# Substitutions in a nanobody against a Cro/CI family transcriptional regulator

The target was a Cro/CI family transcriptional regulator from Gammaproteobacteria, possibly a single domain of it: MNTKQLKRAIFLAGGQTNLAKQVGLSQPYIWNWLNRDRCVPAEFVIPVCKATDWEVTPNQLRPDIYPNQSDGIPTKKSGKAA

The starting nanobody, numbered sequentially along its chain, was: QVQLVESGGGLVQTGGSLRLSCAASGRTFIISAMGWFRQAPGKEREFVSSIRWSSGTTFYANSVKGRFTISRDNAKNTVYLQMNSLKAEDTAVYYCAAYVRLLGVSDPDNDDEYWGQGTQVTVSS

All structures and effects described here are a model's predictions and have not been verified by experiment.

## Proline in place of Ser32, tyrosine in place of Asp109

This variant was predicted to bind more weakly than the starting design. Ser32, in CDR1, had hydrogen-bonded to the target's Arg8, and Asp109, in CDR3, to its Asn2 and Gln5 and, through the backbone, Lys4. Losing these polar side chains may have loosened the hold, but the variant could not be placed reliably.

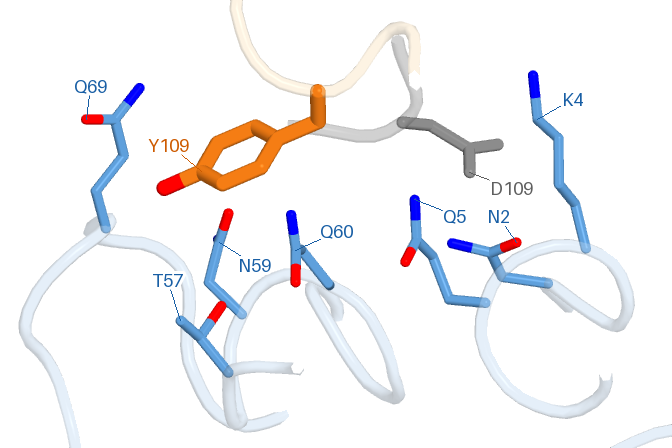
Tyrosine in place of Asp109, overlaid on the earlier pose near target Asn2, Lys4 and Gln5, with the old side chain gray, the new one orange and the target blue. Throughout, dashed lines are the polar contacts of just the one model drawn; only those that persist from model to model count as bonds in the text.

## Glycine in place of Thr28, phenylalanine in place of Ser32

Predicted binding was much weaker with these CDR1 substitutions. Thr28 had made no lasting contact, whereas phenylalanine could not keep Ser32's hydrogen bond to the target's Arg8. Glycine might also have slackened the loop; no trustworthy pose emerged to settle it.

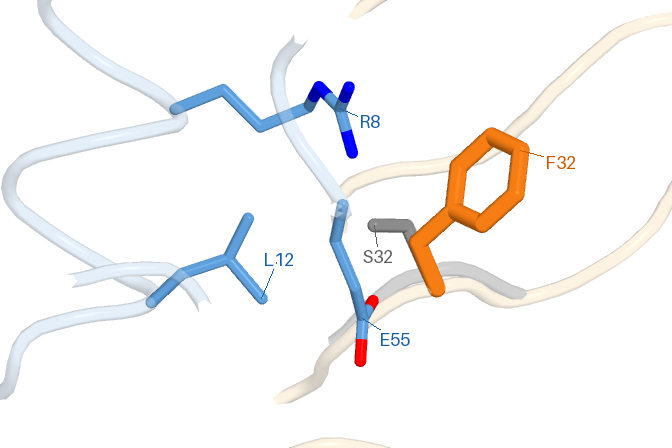
Phenylalanine in place of Ser32, overlaid on the earlier pose near target Arg8, Leu12 and Glu55.

## Tryptophan in place of Arg52, tyrosine in place of Ser54

The calculation strongly disfavored this CDR2 pair. Arg52 had hydrogen-bonded to the backbone of target Leu12 and Ala51 while lying against Leu12 and Thr52, and Ser54 had bonded to target Glu55. The new pose was uncertain, but rigid rings would probably struggle to reproduce that network.

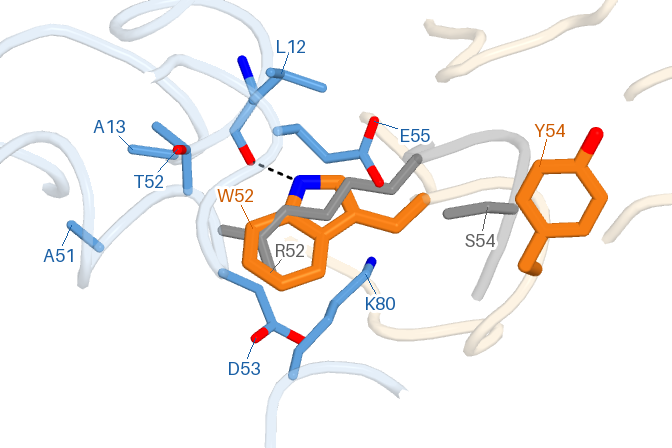
Tryptophan in place of Arg52 and tyrosine in place of Ser54, near target Leu12, Ala51, Thr52 and Glu55.

## Tyrosine in place of Ser32, alanine in place of Asp109

Together these were predicted to impair binding severely, and no dependable pose was found. Alanine lacked Asp109's carboxylate for bonding to the target's Asn2 and Gln5, and tyrosine may have been too bulky beside its Arg8. The starting design remained the best so far.

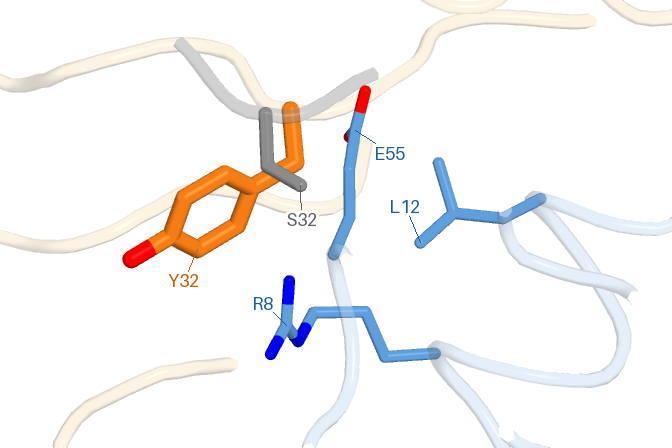
Tyrosine in place of Ser32, near target Arg8, Leu12 and Glu55.

## Leucine in place of Tyr99, arginine in place of Pro108

This CDR3 variant was predicted to bind more tightly and became the best design so far. Tyr99 had rested against Lys7, Arg8 and Phe11 on a target helix; leucine exchanged Lys7 for Leu12, plausibly a good hydrophobic match. Ser32 lost its bond to target Arg8. Neither residue at 108 held a contact, so any contribution there was unexplained.

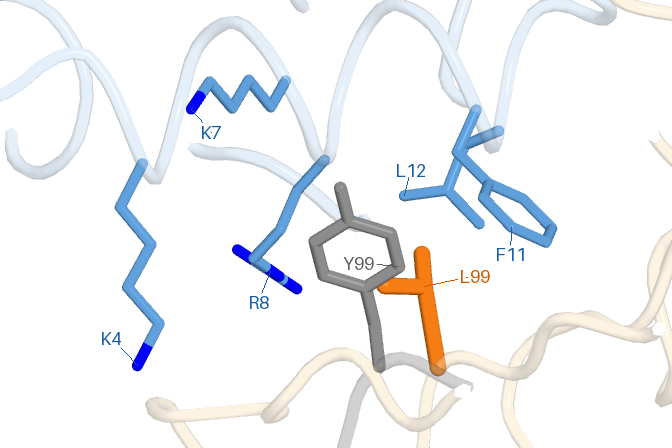
Leucine in place of Tyr99, near target Lys7, Arg8, Phe11 and Leu12.

## Tyrosine in place of Leu99

Restoring tyrosine while keeping Arg108 was predicted to weaken binding. The ring returned to target Lys7 and left Leu12, and the nanobody's Ser50 gained packing against target Phe11. Leucine was therefore preferred in this background, perhaps for its contact with Leu12, and it stayed.

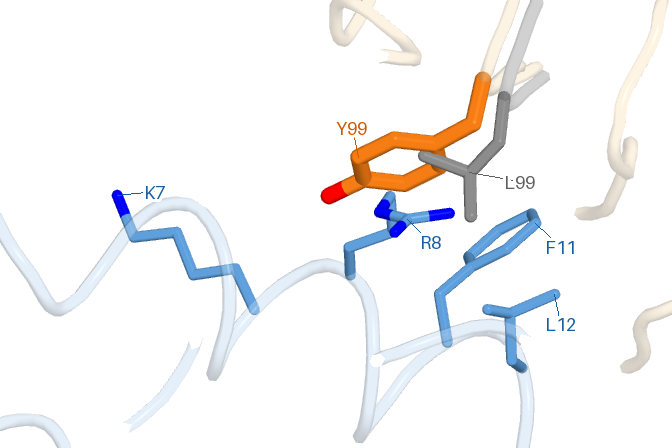
Tyrosine in place of Leu99, near target Lys7, Arg8, Phe11 and Leu12.

## Glutamine in place of Ser32, tyrosine in place of Leu99

Predicted binding was weaker than for the best design so far. Ser32 had only grazed target Leu12 and Glu55, while glutamine hydrogen-bonded to Arg8. Tyr99 kept target Arg8 and Phe11 but missed Leu12. Since tyrosine alone had already been disfavored, the result said little about glutamine.

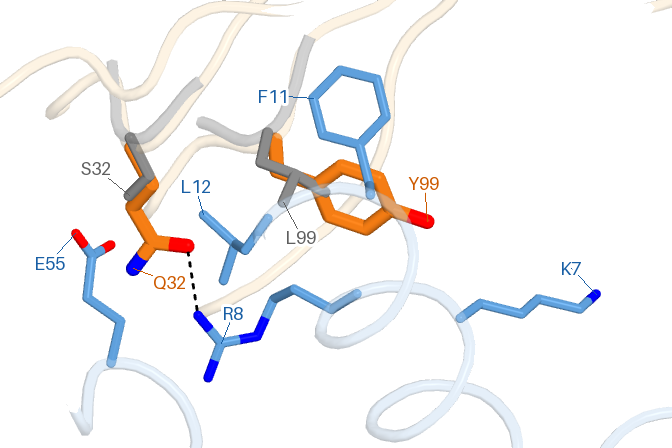
Glutamine in place of Ser32 and tyrosine in place of Leu99, near target Arg8, Phe11, Leu12 and Glu55.

## Tyrosine in place of both Leu99 and Asp111

These CDR3 substitutions were predicted to strengthen binding, and both were carried forward with Arg108. Tyr99 again traded target Leu12 for Lys7. Tyr111 gave up aspartate's salt bridge with target Arg8 and backbone bond to Lys4, keeping only packing against Arg8. Elsewhere, Ser32 bonded to target Arg8, Ser50 bonded to the Phe11 backbone, and framework Phe47 met Phe11.

Because Tyr99 alone had been disfavored, the gain pointed to Tyr111. An aromatic ring can lie favorably along an arginine, and here that may have been worth more than a salt bridge.

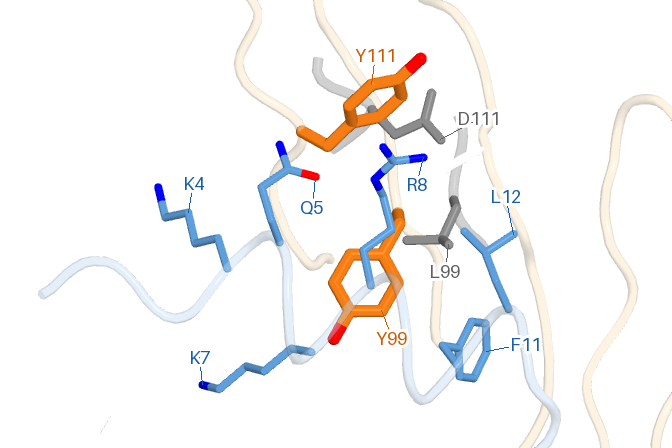
Tyrosine in place of Leu99 and Asp111, near target Lys4, Lys7, Arg8 and Phe11.

## Asparagine in place of Ser50, isoleucine in place of Phe59

With this CDR2 pair, predicted binding was far weaker. Asn50 bonded to the backbone of target Leu12 as well as Phe11, but lost serine's packing on Phe11. Ile59 kept target Ala13 and lost Gly14, while Phe47 left Phe11 and Gly15. Glycines expose backbone that flat rings cover well, and the extra hydrogen bond apparently could not repay the lost packing.

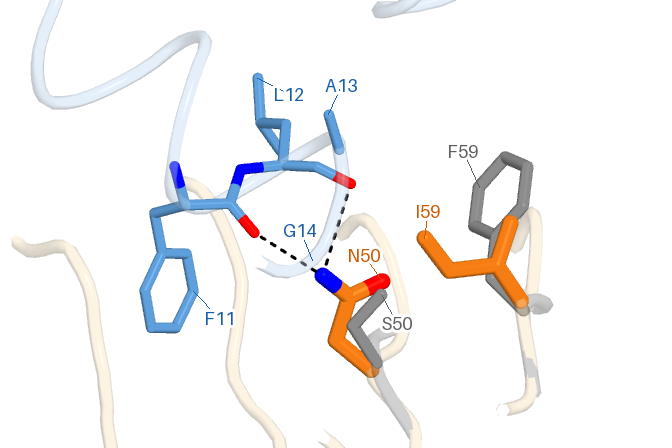
Asparagine in place of Ser50 and isoleucine in place of Phe59, with the old binder overlaid on the new pose near target Phe11, Leu12, Ala13 and Gly14.

## Tyrosine in place of Ser54, isoleucine in place of Tyr99

The calculation disfavored this variant. Ser54 had just brushed target Glu55, and tyrosine found no stable partner. Ile99 kept target Arg8 and Phe11 but reached neither Lys7, as tyrosine had, nor Leu12, as leucine had. Phe47 also left Phe11. Thinner coverage of the helix was a possible cause.

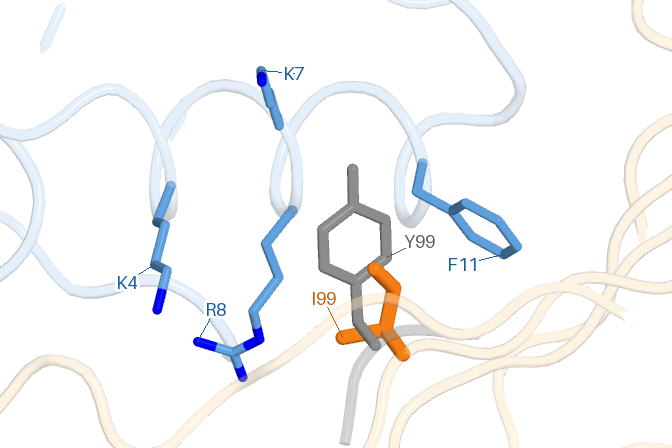
Isoleucine in place of Tyr99, near target Lys7, Arg8 and Phe11.

## Lysine in place of Arg52, isoleucine in place of Tyr99

This combination was predicted to weaken binding sharply and yielded no reliable pose. Lysine kept the charge but lacked the broad guanidinium group suited to bridging the backbone of target Leu12 and Ala51. Ile99 had already appeared in a milder setback, which cast suspicion on lysine without isolating it.

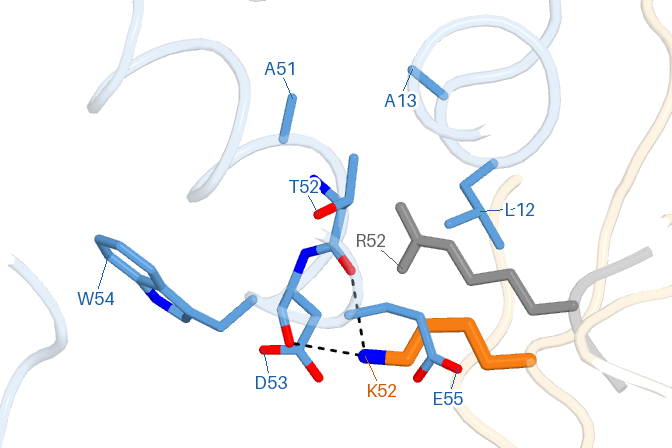
Lysine in place of Arg52, near target Leu12, Ala51 and Thr52.

## Asparagine in place of Ser50, serine in place of Asp112

The variant was predicted to bind more weakly. This time Asn50 preserved both the backbone bond and the packing at target Phe11, although Phe47 lost touch with that residue. In CDR3, Ser112 made nothing to replace aspartate's salt bridge with target Lys4, a plausible source of the loss.

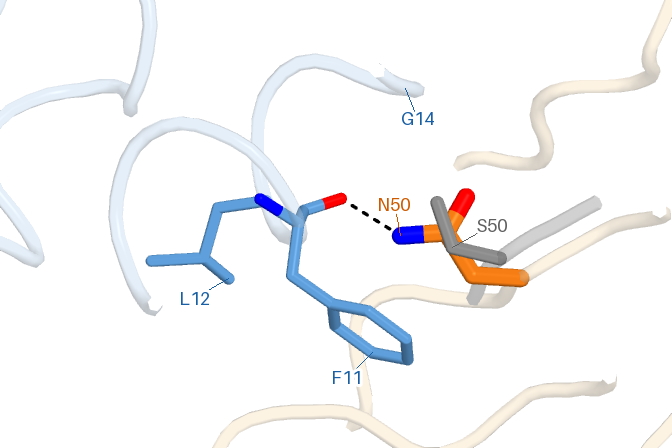
Asparagine in place of Ser50, near target Phe11, Leu12 and Gly14.

## Glutamine in place of Ser32

On its own, with Tyr111 now present, this substitution was predicted to improve binding and gave the new best design so far. Serine had bonded only to target Arg8; glutamine also bonded to Glu55 and lay against Leu12. Its longer side chain, whose amide both donates and accepts hydrogen bonds, seemed well suited to oppositely charged neighbors. The gain came despite Phe47 leaving target Phe11 and Tyr99 leaving Lys7.

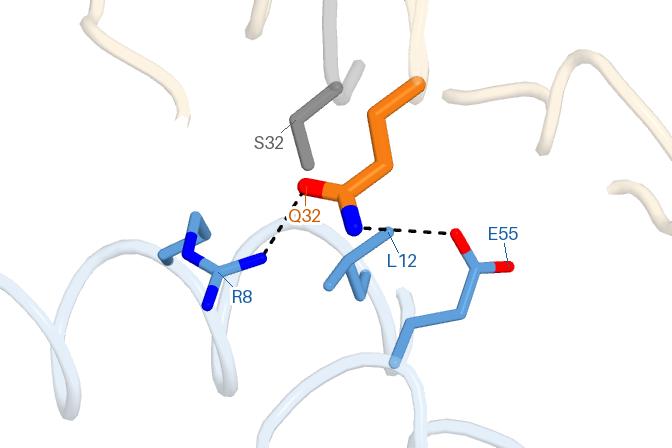
Glutamine in place of Ser32, near target Arg8, Leu12 and Glu55.

## Arginine in place of Gln32, aspartate in place of Arg108

Predicted binding became much weaker. Arg32 formed a salt bridge with target Glu55 but lost glutamine's contacts with Arg8 and Leu12, perhaps repelled by Arg8. Asp108 only skimmed target Lys4, where arginine had held no contact. Either change of charge could have contributed.

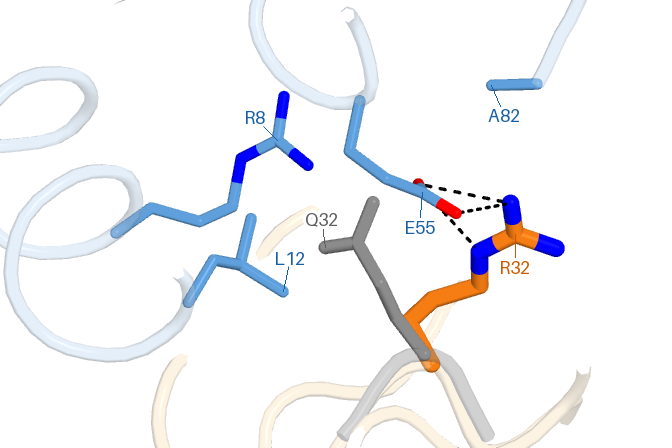
Arginine in place of Gln32, near target Arg8, Leu12 and Glu55.

## Glycine in place of Ser50, phenylalanine in place of Tyr111

Removing both hydroxyls was predicted to impair binding. Gly50 lost serine's backbone bond and packing at target Phe11, whereas Phe111 still lay against target Arg8. The contacts implicated position 50, though a role for the tyrosine hydroxyl could not be excluded.

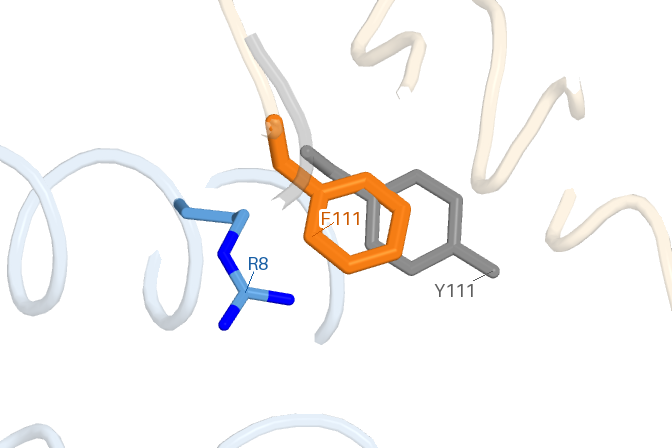
Phenylalanine in place of Tyr111, beside target Arg8.

## Tryptophan in place of Gly35

This CDR1 substitution was strongly disfavored by the calculation. Glycine had scarcely met target Phe11; tryptophan bonded to its backbone and covered Phe11, Gly14 and Gly15. Ser54, Tyr99 and Glu113 also gained polar contacts with target Glu55, Lys4 and Lys7, respectively. However, Gln32 lost target Leu12 and Glu55, and framework Phe37 lost Phe11. The large ring probably took up space that Phe11 needed, shifting the interface into a poorer fit despite the added contacts.

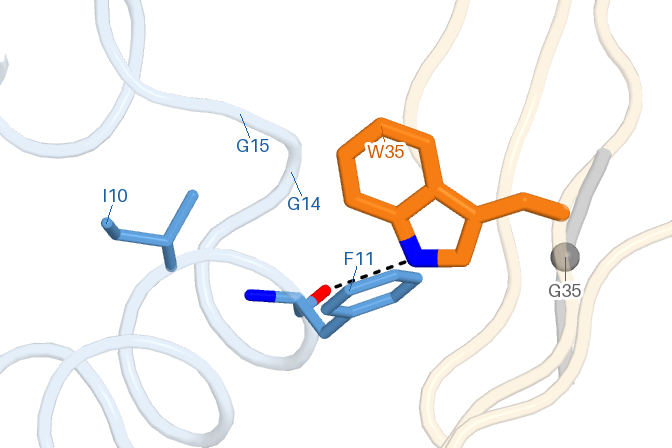
Tryptophan in place of Gly35, near target Phe11, Gly14 and Gly15.

## Glutamate in place of Ala33

This variant was predicted to bind far more weakly and could not be positioned with confidence. Ala33, in CDR1, had sat against target Phe11. A larger, charged side chain would likely be crowded and poorly hydrated in that hydrophobic spot.

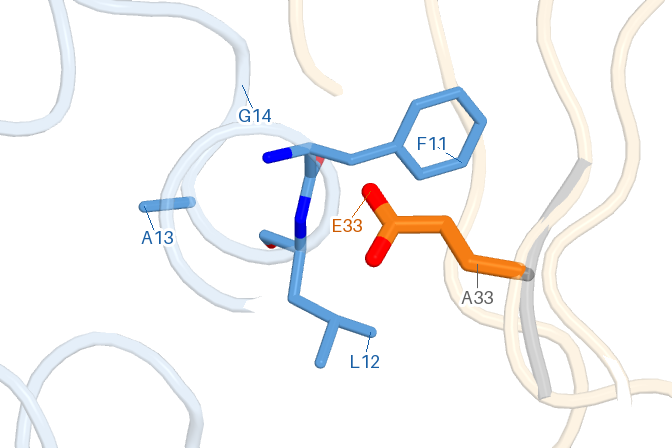
Glutamate in place of Ala33, overlaid on the earlier pose near target Phe11 and Leu12.

## Isoleucine in place of Ala98, histidine in place of Asn110

Predicted binding was weaker with these CDR3 substitutions. Ile98, like alanine, only grazed target Phe11, and His110 lost asparagine's faint contact with target Lys4. Ser54 gained a bond to target Glu55, while Gln32 slipped off Leu12. These small shifts did not clearly explain the result.

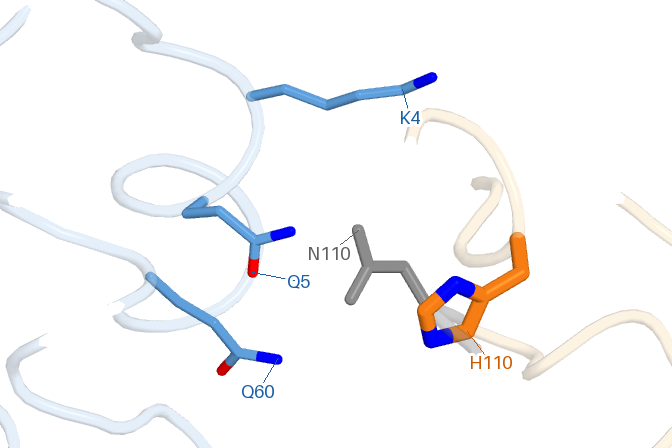
Histidine in place of Asn110, near target Lys4, Gln5 and Gln60.

## The final design

The best design overall carried glutamine in place of Ser32, arginine in place of Pro108 and tyrosine in place of Asp111. It had a confidently modelled interface and was predicted to bind much more tightly than the starting nanobody.

Its sequence was: QVQLVESGGGLVQTGGSLRLSCAASGRTFIIQAMGWFRQAPGKEREFVSSIRWSSGTTFYANSVKGRFTISRDNAKNTVYLQMNSLKAEDTAVYYCAAYVRLLGVSDRDNYDEYWGQGTQVTVSS

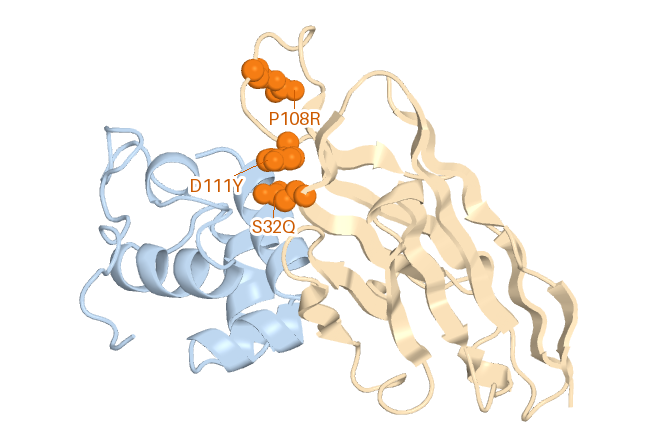
The final complex, with the target pale blue, the nanobody pale orange and the side chains that differ from the start as orange spheres.

## What this target wants from a binder

The predictions favored a close fit around the target's Phe11, with small nanobody residues at Ala33, Gly35, Ser50 and Ala97 and aromatic walls from Phe37 and Tyr99. Leucine was preferred at 99 while Asp111 was present, but was never tried with Tyr111. The nanobody's Phe47 and Phe59 covered the target from Ala13 to Gly15, and its Tyr60 backbone bonded to target Asn18.

Around this core, the calculation favored a long, neutral amide at 32 to link target Arg8 and Glu55, and tyrosine at 111 against Arg8. It also supported keeping Arg52 for the target's backbone and Asp112 for its Lys4, though neither was changed alone. Arg108 had no evident role at the interface.

The clearest things to avoid were bulk at 35 and a larger, charged side chain at 33. Variants with rings or arginine at 32, or without serine at 50, were also disfavored, always alongside another substitution. Extra hydrogen bonds and salt bridges did not rescue predicted binding when the packing around the target's Phe11 and Leu12 was disturbed.